Sequence swaps in an antibody Fv against a winged helix-turn-helix protein

The target was a winged helix-turn-helix domain-containing protein from Bacillota, possibly just one domain of it: MTLKEFDLLRLLAQNPFRVFTREQLLEKVWGFDYPGDTRTIDVHICSLRRKLENKKGNHNYFIETIRGIGYKFGHKGK

The starting Fv, with heavy chain (HC) and light chain (LC) each numbered sequentially: VH: EVQLVQSGAEVKKPGESLKISCKGSGYTITDYLLGWVRQMPGEGLEWLGIINPDRGRTKYSPSFQGQVTISVDKSINTAYLHWSSLKASDTAMYFCARDTLDTPGNPGILGDLDPWGQGTLVTVSS VL: EIQMTQSPSTLSASVGDRVTITCRASQSIVNDLAWYQQKPGKAPKLLIYKASTLQSGVPSRFSASGSGTEFTLTISGLQPDDFATYYCQQYFTSTTAFGQGTKVEIK

Here is the predicted structure of the unmutated complex.
């Protein structure tokens, strides 16, 4: 897991059920002056989802896409 | 002791240019973001903008976009706020402030403001 | 833009009183909120960051709580030195914003 993947997961997991926009995630993890675009978030979320699904014992935690808004960290059976 | 020391009060006329300074002492300004805040007479605090002094990247409040320029001279540990053409409505107290993180060394990440400079009073009158 | 609304605008109190100031954000800022004290002619001074963490050197009579959209600053046992204007600030986004301020005056 890369440093940015870890920081992104930490932000989401420390604030479960809160919806973050891609812009908010980009600013909070990469900083306001990061030259890349919001696709950086999508790529990292995709990578995190794969790592969460492949981790044994992680059957109840997931990152949810809220269409048109962003992402949130959730727990199945909330 | 970490300090921000601002240039002295200014009395100007409309249409004149002005550059006020904010010198860092006890720290290297490229390690943190630096913001500028306006306070009009008898009014509250208004954020003007922020700079990453290491990269020179800025972001301005929409209300001030195009009206002021924030810059840095790293060689003398100093930030600047610059007007090319002052208006009477620019009369205010101007503060610089260091944007401080919980985890220093990542200057792209936002934080609270500490310390603040002592302020520079700018008076623009005809 | 995230807007910050403080209440009350002005508060009259006596030494020894418990006072509470409220700050509301137009959208969630999690806990990226700071409180400042400003006296006339002086720069603001950081009191609280991360919604509830006391800055070094700030008296323990200052406390704060909240997360998301609602935040409070409390002064327990108001002292003469505490008559000042108080501002909240969100730093969740790079377009940071201050509340309009709360002036605490002597009754």
């Amino acid at each position: 897991m890369t440093l940015k993947e870890f920081d992104l997961l930490r932000l989401l997991a420390q604030n479960p059920f809160r919806v973050f926009t891609r812009e908010q995630l980009l600013e909070k993890v990469w900083g306001f002056d990061y030259p890349g675009d919001t696709r950086t978030i999508d790529v990292h979320i995709c990578s995190l989802r794969r790592k969460l699904e492949n981790k044994k014992g992680n059957h109840n935690y997931f990152i949810e896409t809220i269409r048109g808004i962003g992402y949130k960290f959730g727990h199945k059976g909330k | 002791e970490v300090q921000l020391v601002q240039s002295g009060a200014e009395v100007k006329k409309p249409g004149e240019s002005l550059k006020i300074s904010c010198k860092g002492s006890g720290y290297t300004i490229t390690d943190y973001l630096l913001g500028w805040v306006r306070q009009m007479p008898g009014e509250g605090l208004e954020w003007l903008g922020i700079i990453n002094p290491d990269r020179g990247r800025t972001k301005y409040s929409p209300s001030f976009q195009g009206q002021v320029t924030i810059s840095v001279d790293k060689s003398i540990n100093t930030a600047y706020l610059h007007w090319s053409s002052l208006k009477a409505s620019d009369t205010a107290m101007y503060f610089c402030a260091r944007d401080t993180l919980d985890t220093p060394g990542n200057p792209g990440i936002l934080g609270d403001l500490d310390p603040w400079g002592q302020g520079t009073l700018v008076t623009v009158s005809s | 833009e995230i807007q910050m609304t403080q209440s009350p605008s002005t508060l009259s109190a006596s030494v020894g009183d418990r006072v509470t100031i409220t700050c509301r954000a137009s959208q969630s800022i999690v806990n990226d909120l700071a409180w400042y004290q400003q006296k006339p002619g002086k720069a603001p001074k950081l009191l609280i960051y991360k919604a509830s963490t006391l800055q070094s050197g700030v008296p323990s009579r200052f406390s704060a709580s909240g997360s998301g959209t609602e935040f409070t600053l409390t002064i327990s046992g108001l002292q003469p030195d505490d008559f000042a204007t108080y501002y909240c600030q969100q730093y969740f986004t790079s377009t940071t914003a201050f509340g309009q301020g709360t002036k605490v005056e002597i009754k």

All structures and outcomes here were computed predictions, not measurements.

1. The HC I109L, LC D32T mutant was predicted to lose much of its affinity. In the starting design, the first template, HC I109 had packed on target V29 and LC D32 had formed a salt bridge with target K28. The mutant gave no reliable pose. Threonine cannot replace that charge, which may explain the loss, though the reshaped HC side chain could have contributed.

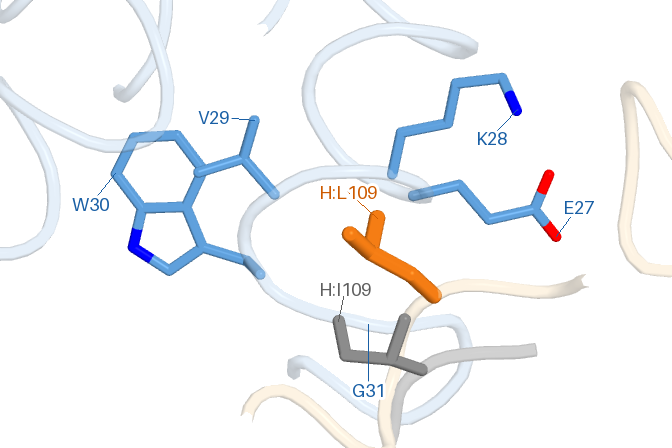
HC I109L near target K28, V29 and W30, with the old side chain gray, the new one orange and the target blue. Dashes in these pictures mark polar contacts in a single prediction; the text goes by what most predictions agree on, which may be fewer bonds.

2. When HC L33S and LC V30I were introduced, predicted binding improved. Serine only grazed target F32, where leucine had packed, while the larger LC I30 kept valine's contacts with target N15 and F20. HC L110 gained packing on target F32 and LC F92 on target R18, although LC S28 lost one hydrogen bond to that arginine. The neighbors may have settled more snugly, but neither swap could be credited alone. This became the template.

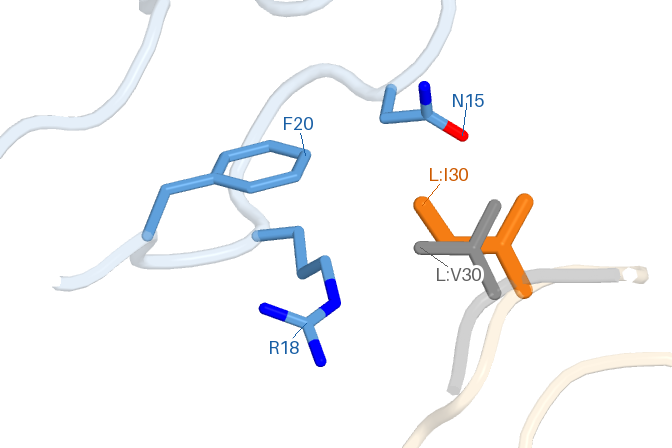
LC V30I beside target N15, R18 and F20.

3. Modeling HC R57L with LC S28E appeared to impair binding. HC R57 had lain against target D33, whereas leucine just brushed target F32. LC S28 had packed on target R18 and hydrogen-bonded to it through the backbone, but glutamate made no lasting contact despite its complementary charge. The pose shifted, costing HC N52 its packing on target D33, and HC G108 and L110 their hold on target F32. The template stayed.

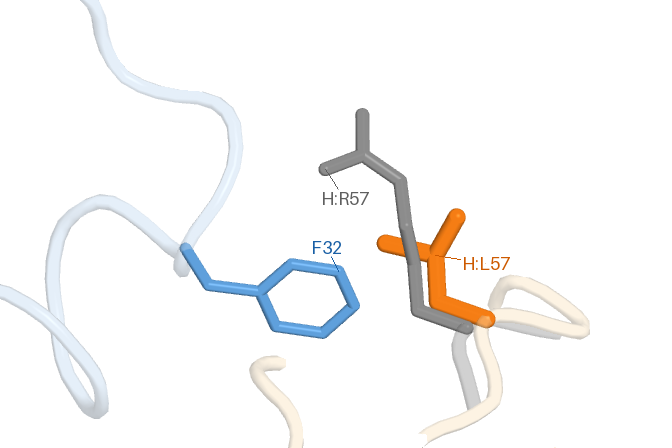
HC R57L near target F32, with the old binder overlaid on the new pose.

4. Predicted binding after LC F92M and LC T93H was greatly reduced. LC F92 had packed against target R18, F20, Q24 and K28, while LC T93 had only skimmed target E27. No trustworthy pose emerged. A flat ring probably suited that patch of aromatic and long polar side chains better than flexible methionine, though histidine's role was unresolved.

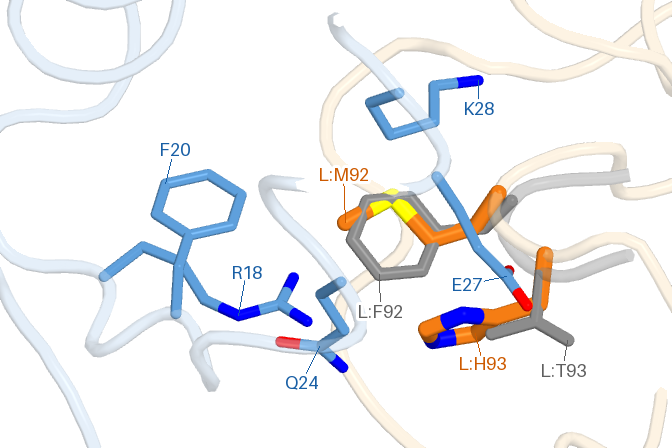
LC F92M and T93H with target R18, F20, Q24, E27 and K28.

5. The HC I50L, HC I51Y mutant's modeled grip was far looser than the template's. HC I50 had packed on target F32, and HC I51 had made only glancing contact with it. The mutant could not be placed with confidence. Different branching or tyrosine's bulk may have distorted the CDR-H2 surface that received this ring.

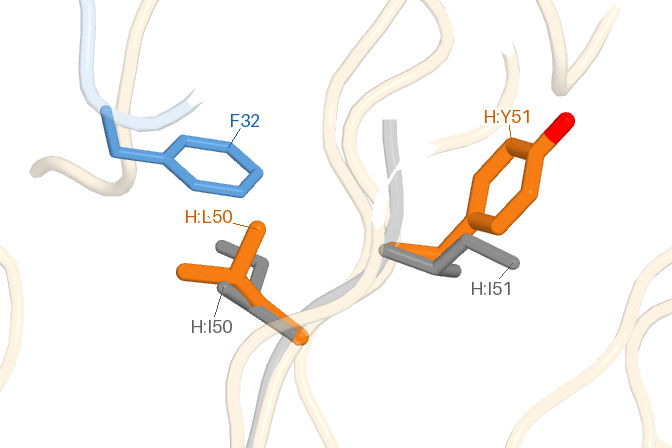
HC I50L and I51Y near target F32, overlaid on the earlier pose.

6. The mutant carrying HC L110I, LC I30W and LC F92W was expected to lose affinity heavily. The original residues had all supplied packing: HC L110 on target F32, LC I30 on target N15 and F20, and LC F92 on the patch around target F20. No dependable pose remained. Two tryptophans may have overcrowded that patch, so aromatic character alone seemed no guarantee of fit.

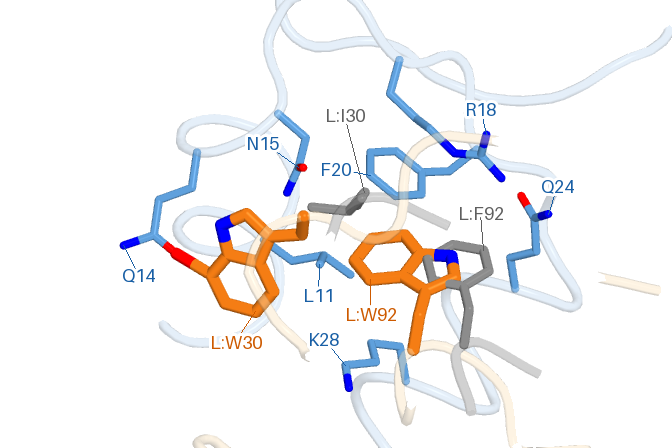
LC F92W and I30W with target residues including N15, R18, F20 and K28.

7. With HC P107R and HC G108D in the template, predicted binding weakened sharply. HC P107 had scarcely met target F32, but HC G108 had made a backbone-to-backbone hydrogen bond with it. The new pose was uncertain. Proline restrains a loop and glycine permits unusual turns, so replacing both plausibly changed the CDR-H3 shape behind that bond.

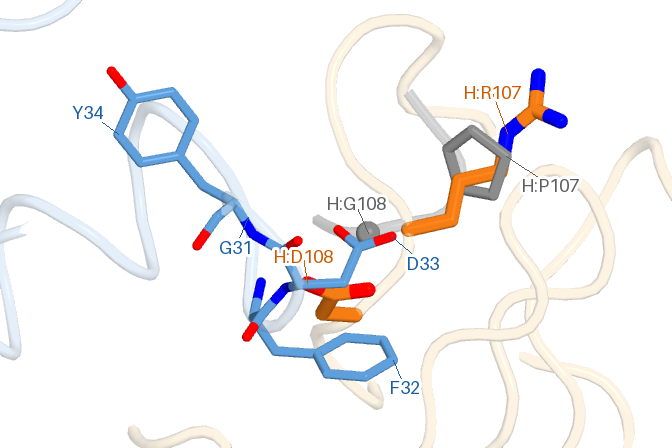
HC G108D and P107R near target G31, F32, D33 and Y34, overlaid on the earlier pose.

8. HC R55H and LC T93R, modeled together, appeared to impair binding severely. HC R55 had formed a salt bridge with target D33, and histidine, shorter and mostly neutral, was probably a poor substitute. Arginine at LC 93 might have paired with nearby target E27, but there was no credible pose to show it.

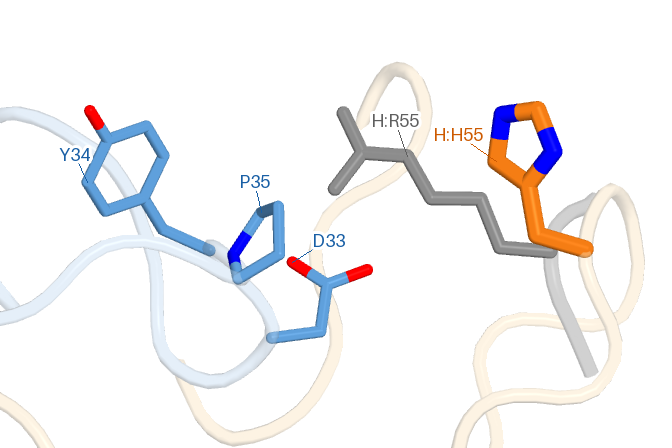
HC R55H near target D33, Y34 and P35, overlaid on the earlier pose.

9. After HC R57Y and LC Q27Y, computed binding was much reduced. HC R57 had packed on target D33, and LC Q27 had hydrogen-bonded to target Q24. The tyrosine mutant found no convincing pose. As with the earlier leucine, losing a positive charge beside target D33 may have hurt, but both mutants also changed an LC contact.

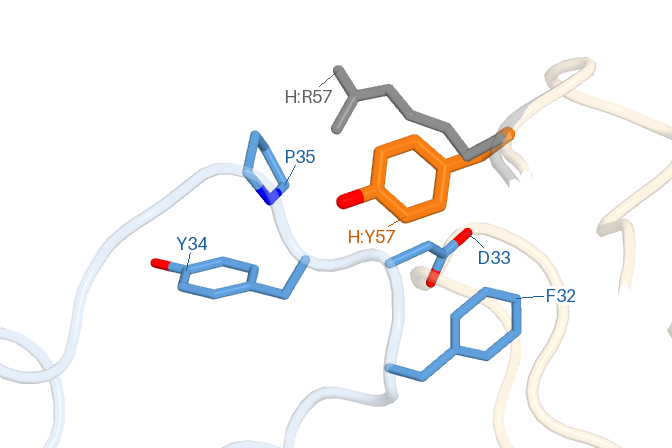
HC R57Y near target F32, D33 and P35, overlaid on the earlier pose.

10. The predicted grip of the HC I50L, R55K and L110Q mutant was far looser than before, with no reliable pose. HC I50 and L110 had both packed on target F32, so one hydrophobic partner was reshaped and another made polar. Lysine kept the charge that HC R55 had offered target D33, though not arginine's reach or hydrogen-bonding geometry. Any of the three could have been responsible.

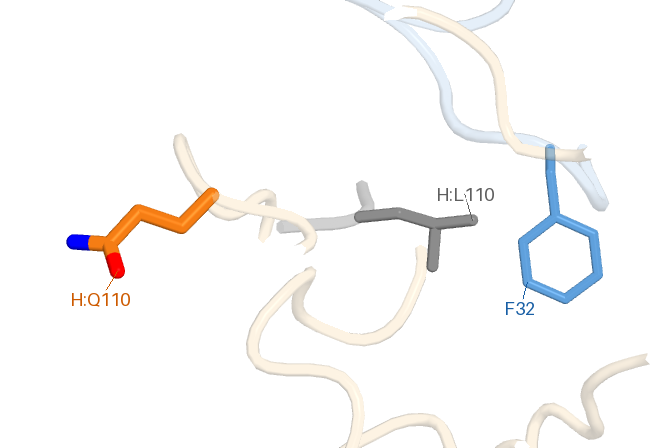
HC L110Q near target F32, overlaid on the earlier pose.

11. The HC S33L, LC F92E mutant was predicted to shed much of its affinity, and its placement was uncertain. The HC swap restored the leucine that had packed on target F32 in the starting design, which made glutamate the likelier culprit. It could in principle have attracted target R18 or K28, but it offered no ring to pack against target F20.

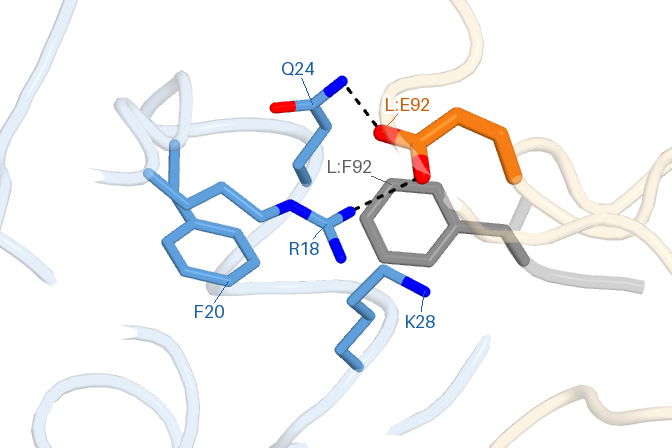
LC F92E with target R18, F20, Q24 and K28.

12. When HC R55G and HC K59E went in, modeled binding was drastically weakened and no firm pose was found. HC R55 had paired with target D33, while HC K59 had paired with target E27 and packed on target F32. Both salt bridges were ruled out, and the new glutamate would probably have repelled target E27.

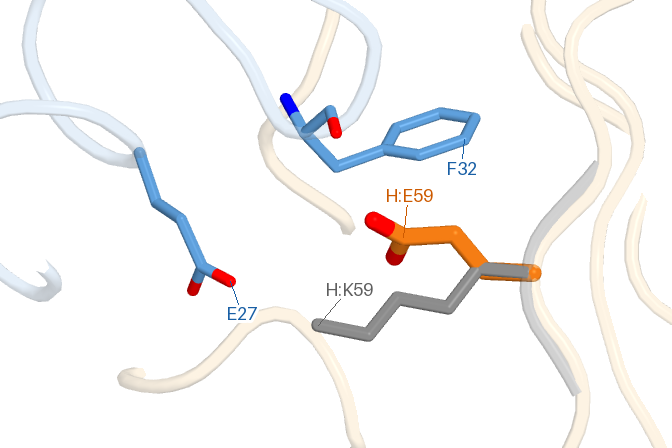
HC K59E near target E27 and F32, overlaid on the earlier pose.

13. The combination of HC N52Y, LC S28D and LC I30K appeared to damage binding badly, leaving no dependable model of the complex. HC N52 had packed on target F32 and D33 and hydrogen-bonded to the latter, a spot tyrosine may have overfilled. LC S28 had engaged target R18, and LC I30 had packed on target N15 and F20. Lysine would have brought like charge near target R18, and a second acid at LC 28 had now accompanied a loss.

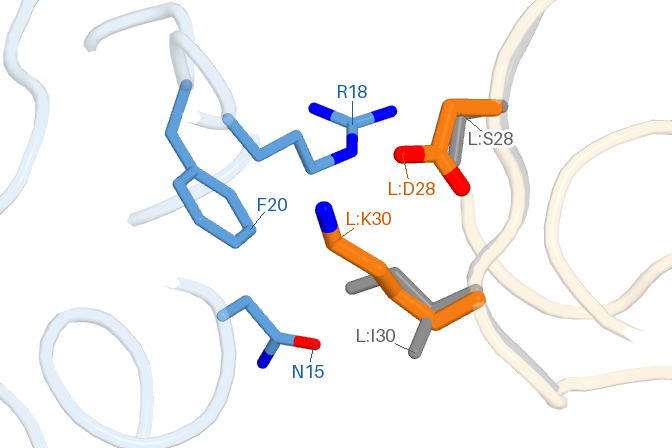
LC I30K and S28D near target N15, R18 and F20, overlaid on the earlier pose.

14. Predicted binding after HC T58S and LC T96L was improved. HC 58 only grazed target F32 as either threonine or serine, and LC 96 had no steady target contact before or after. The contacts did not explain the gain, though better loop support was possible. Both swaps joined the template.

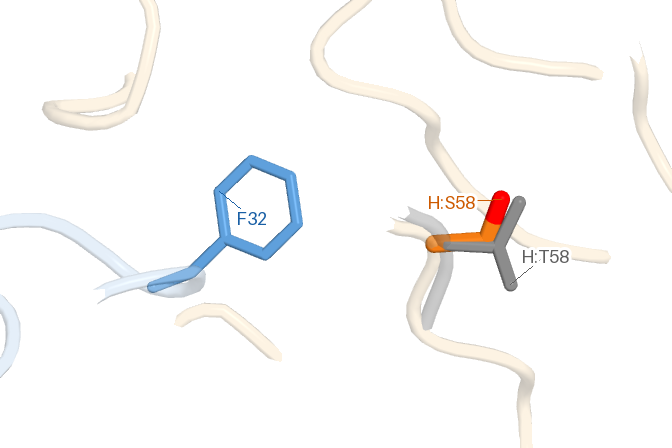
HC T58S near target F32.

15. With HC D99N, HC T103N and LC T95P, the modeled grip was tighter than before. None of these positions contacted the target steadily in either form. Elsewhere, HC S33 now packed on target F32, HC L110 moved from target F32 to E27, and LC Q27 gained a hydrogen bond to target R18. LC I30 lost packing on target R18, and LC S94 on target F32. Removing a charge or stiffening CDR-L3 with proline may have helped indirectly. All three swaps were kept.

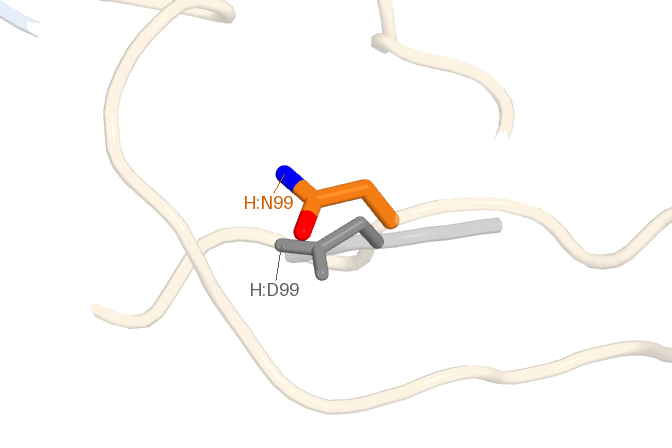
HC D99N, with no target residue close enough to be drawn.

That last mutant was the best overall, carrying HC L33S, T58S, D99N and T103N with LC V30I, T95P and T96L. It was predicted to bind far better than the start, with moderate confidence in its interface.

The final sequence: VH: EVQLVQSGAEVKKPGESLKISCKGSGYTITDYSLGWVRQMPGEGLEWLGIINPDRGRSKYSPSFQGQVTISVDKSINTAYLHWSSLKASDTAMYFCARNTLDNPGNPGILGDLDPWGQGTLVTVSS VL: EIQMTQSPSTLSASVGDRVTITCRASQSIINDLAWYQQKPGKAPKLLIYKASTLQSGVPSRFSASGSGTEFTLTISGLQPDDFATYYCQQYFTSPLAFGQGTKVEIK

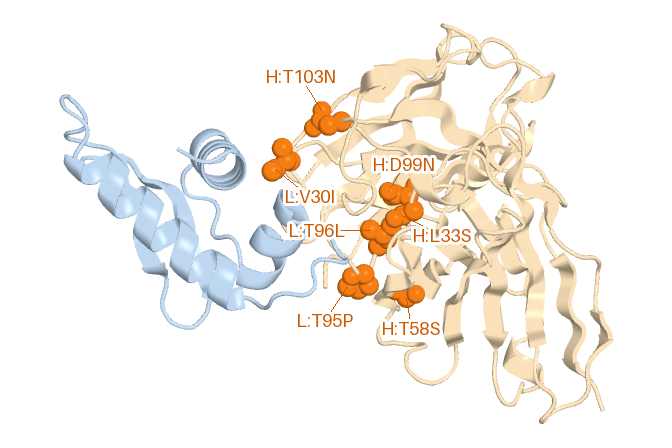
The final complex, target pale blue and binder pale orange, with side chains changed from the start as orange spheres.

The predictions favored surrounding target F32 with small HC S33, hydrophobic HC I50 and the side chains of HC N52 and K59, while glycine at HC 108 bonded to its backbone. The nearby acids suited positive charges and hydrogen-bond donors: HC R55, R57 and N52 for target D33, and HC K59 and LC S94 for target E27. Target K28 paired with acidic LC D32. The patch around target F20 favored phenylalanine at LC 92 and a medium aliphatic residue at LC 30, with neutral, polar LC Q27 and S28 meeting target R18.

The predictions disfavored removing salt bridges, replacing the HC P107–G108 pair, and putting bulky rings or new charges at established contacts. Gains came with modest swaps, mostly beside or behind the contacts. Since every mutant combined swaps, all of these single-position preferences remained inferences.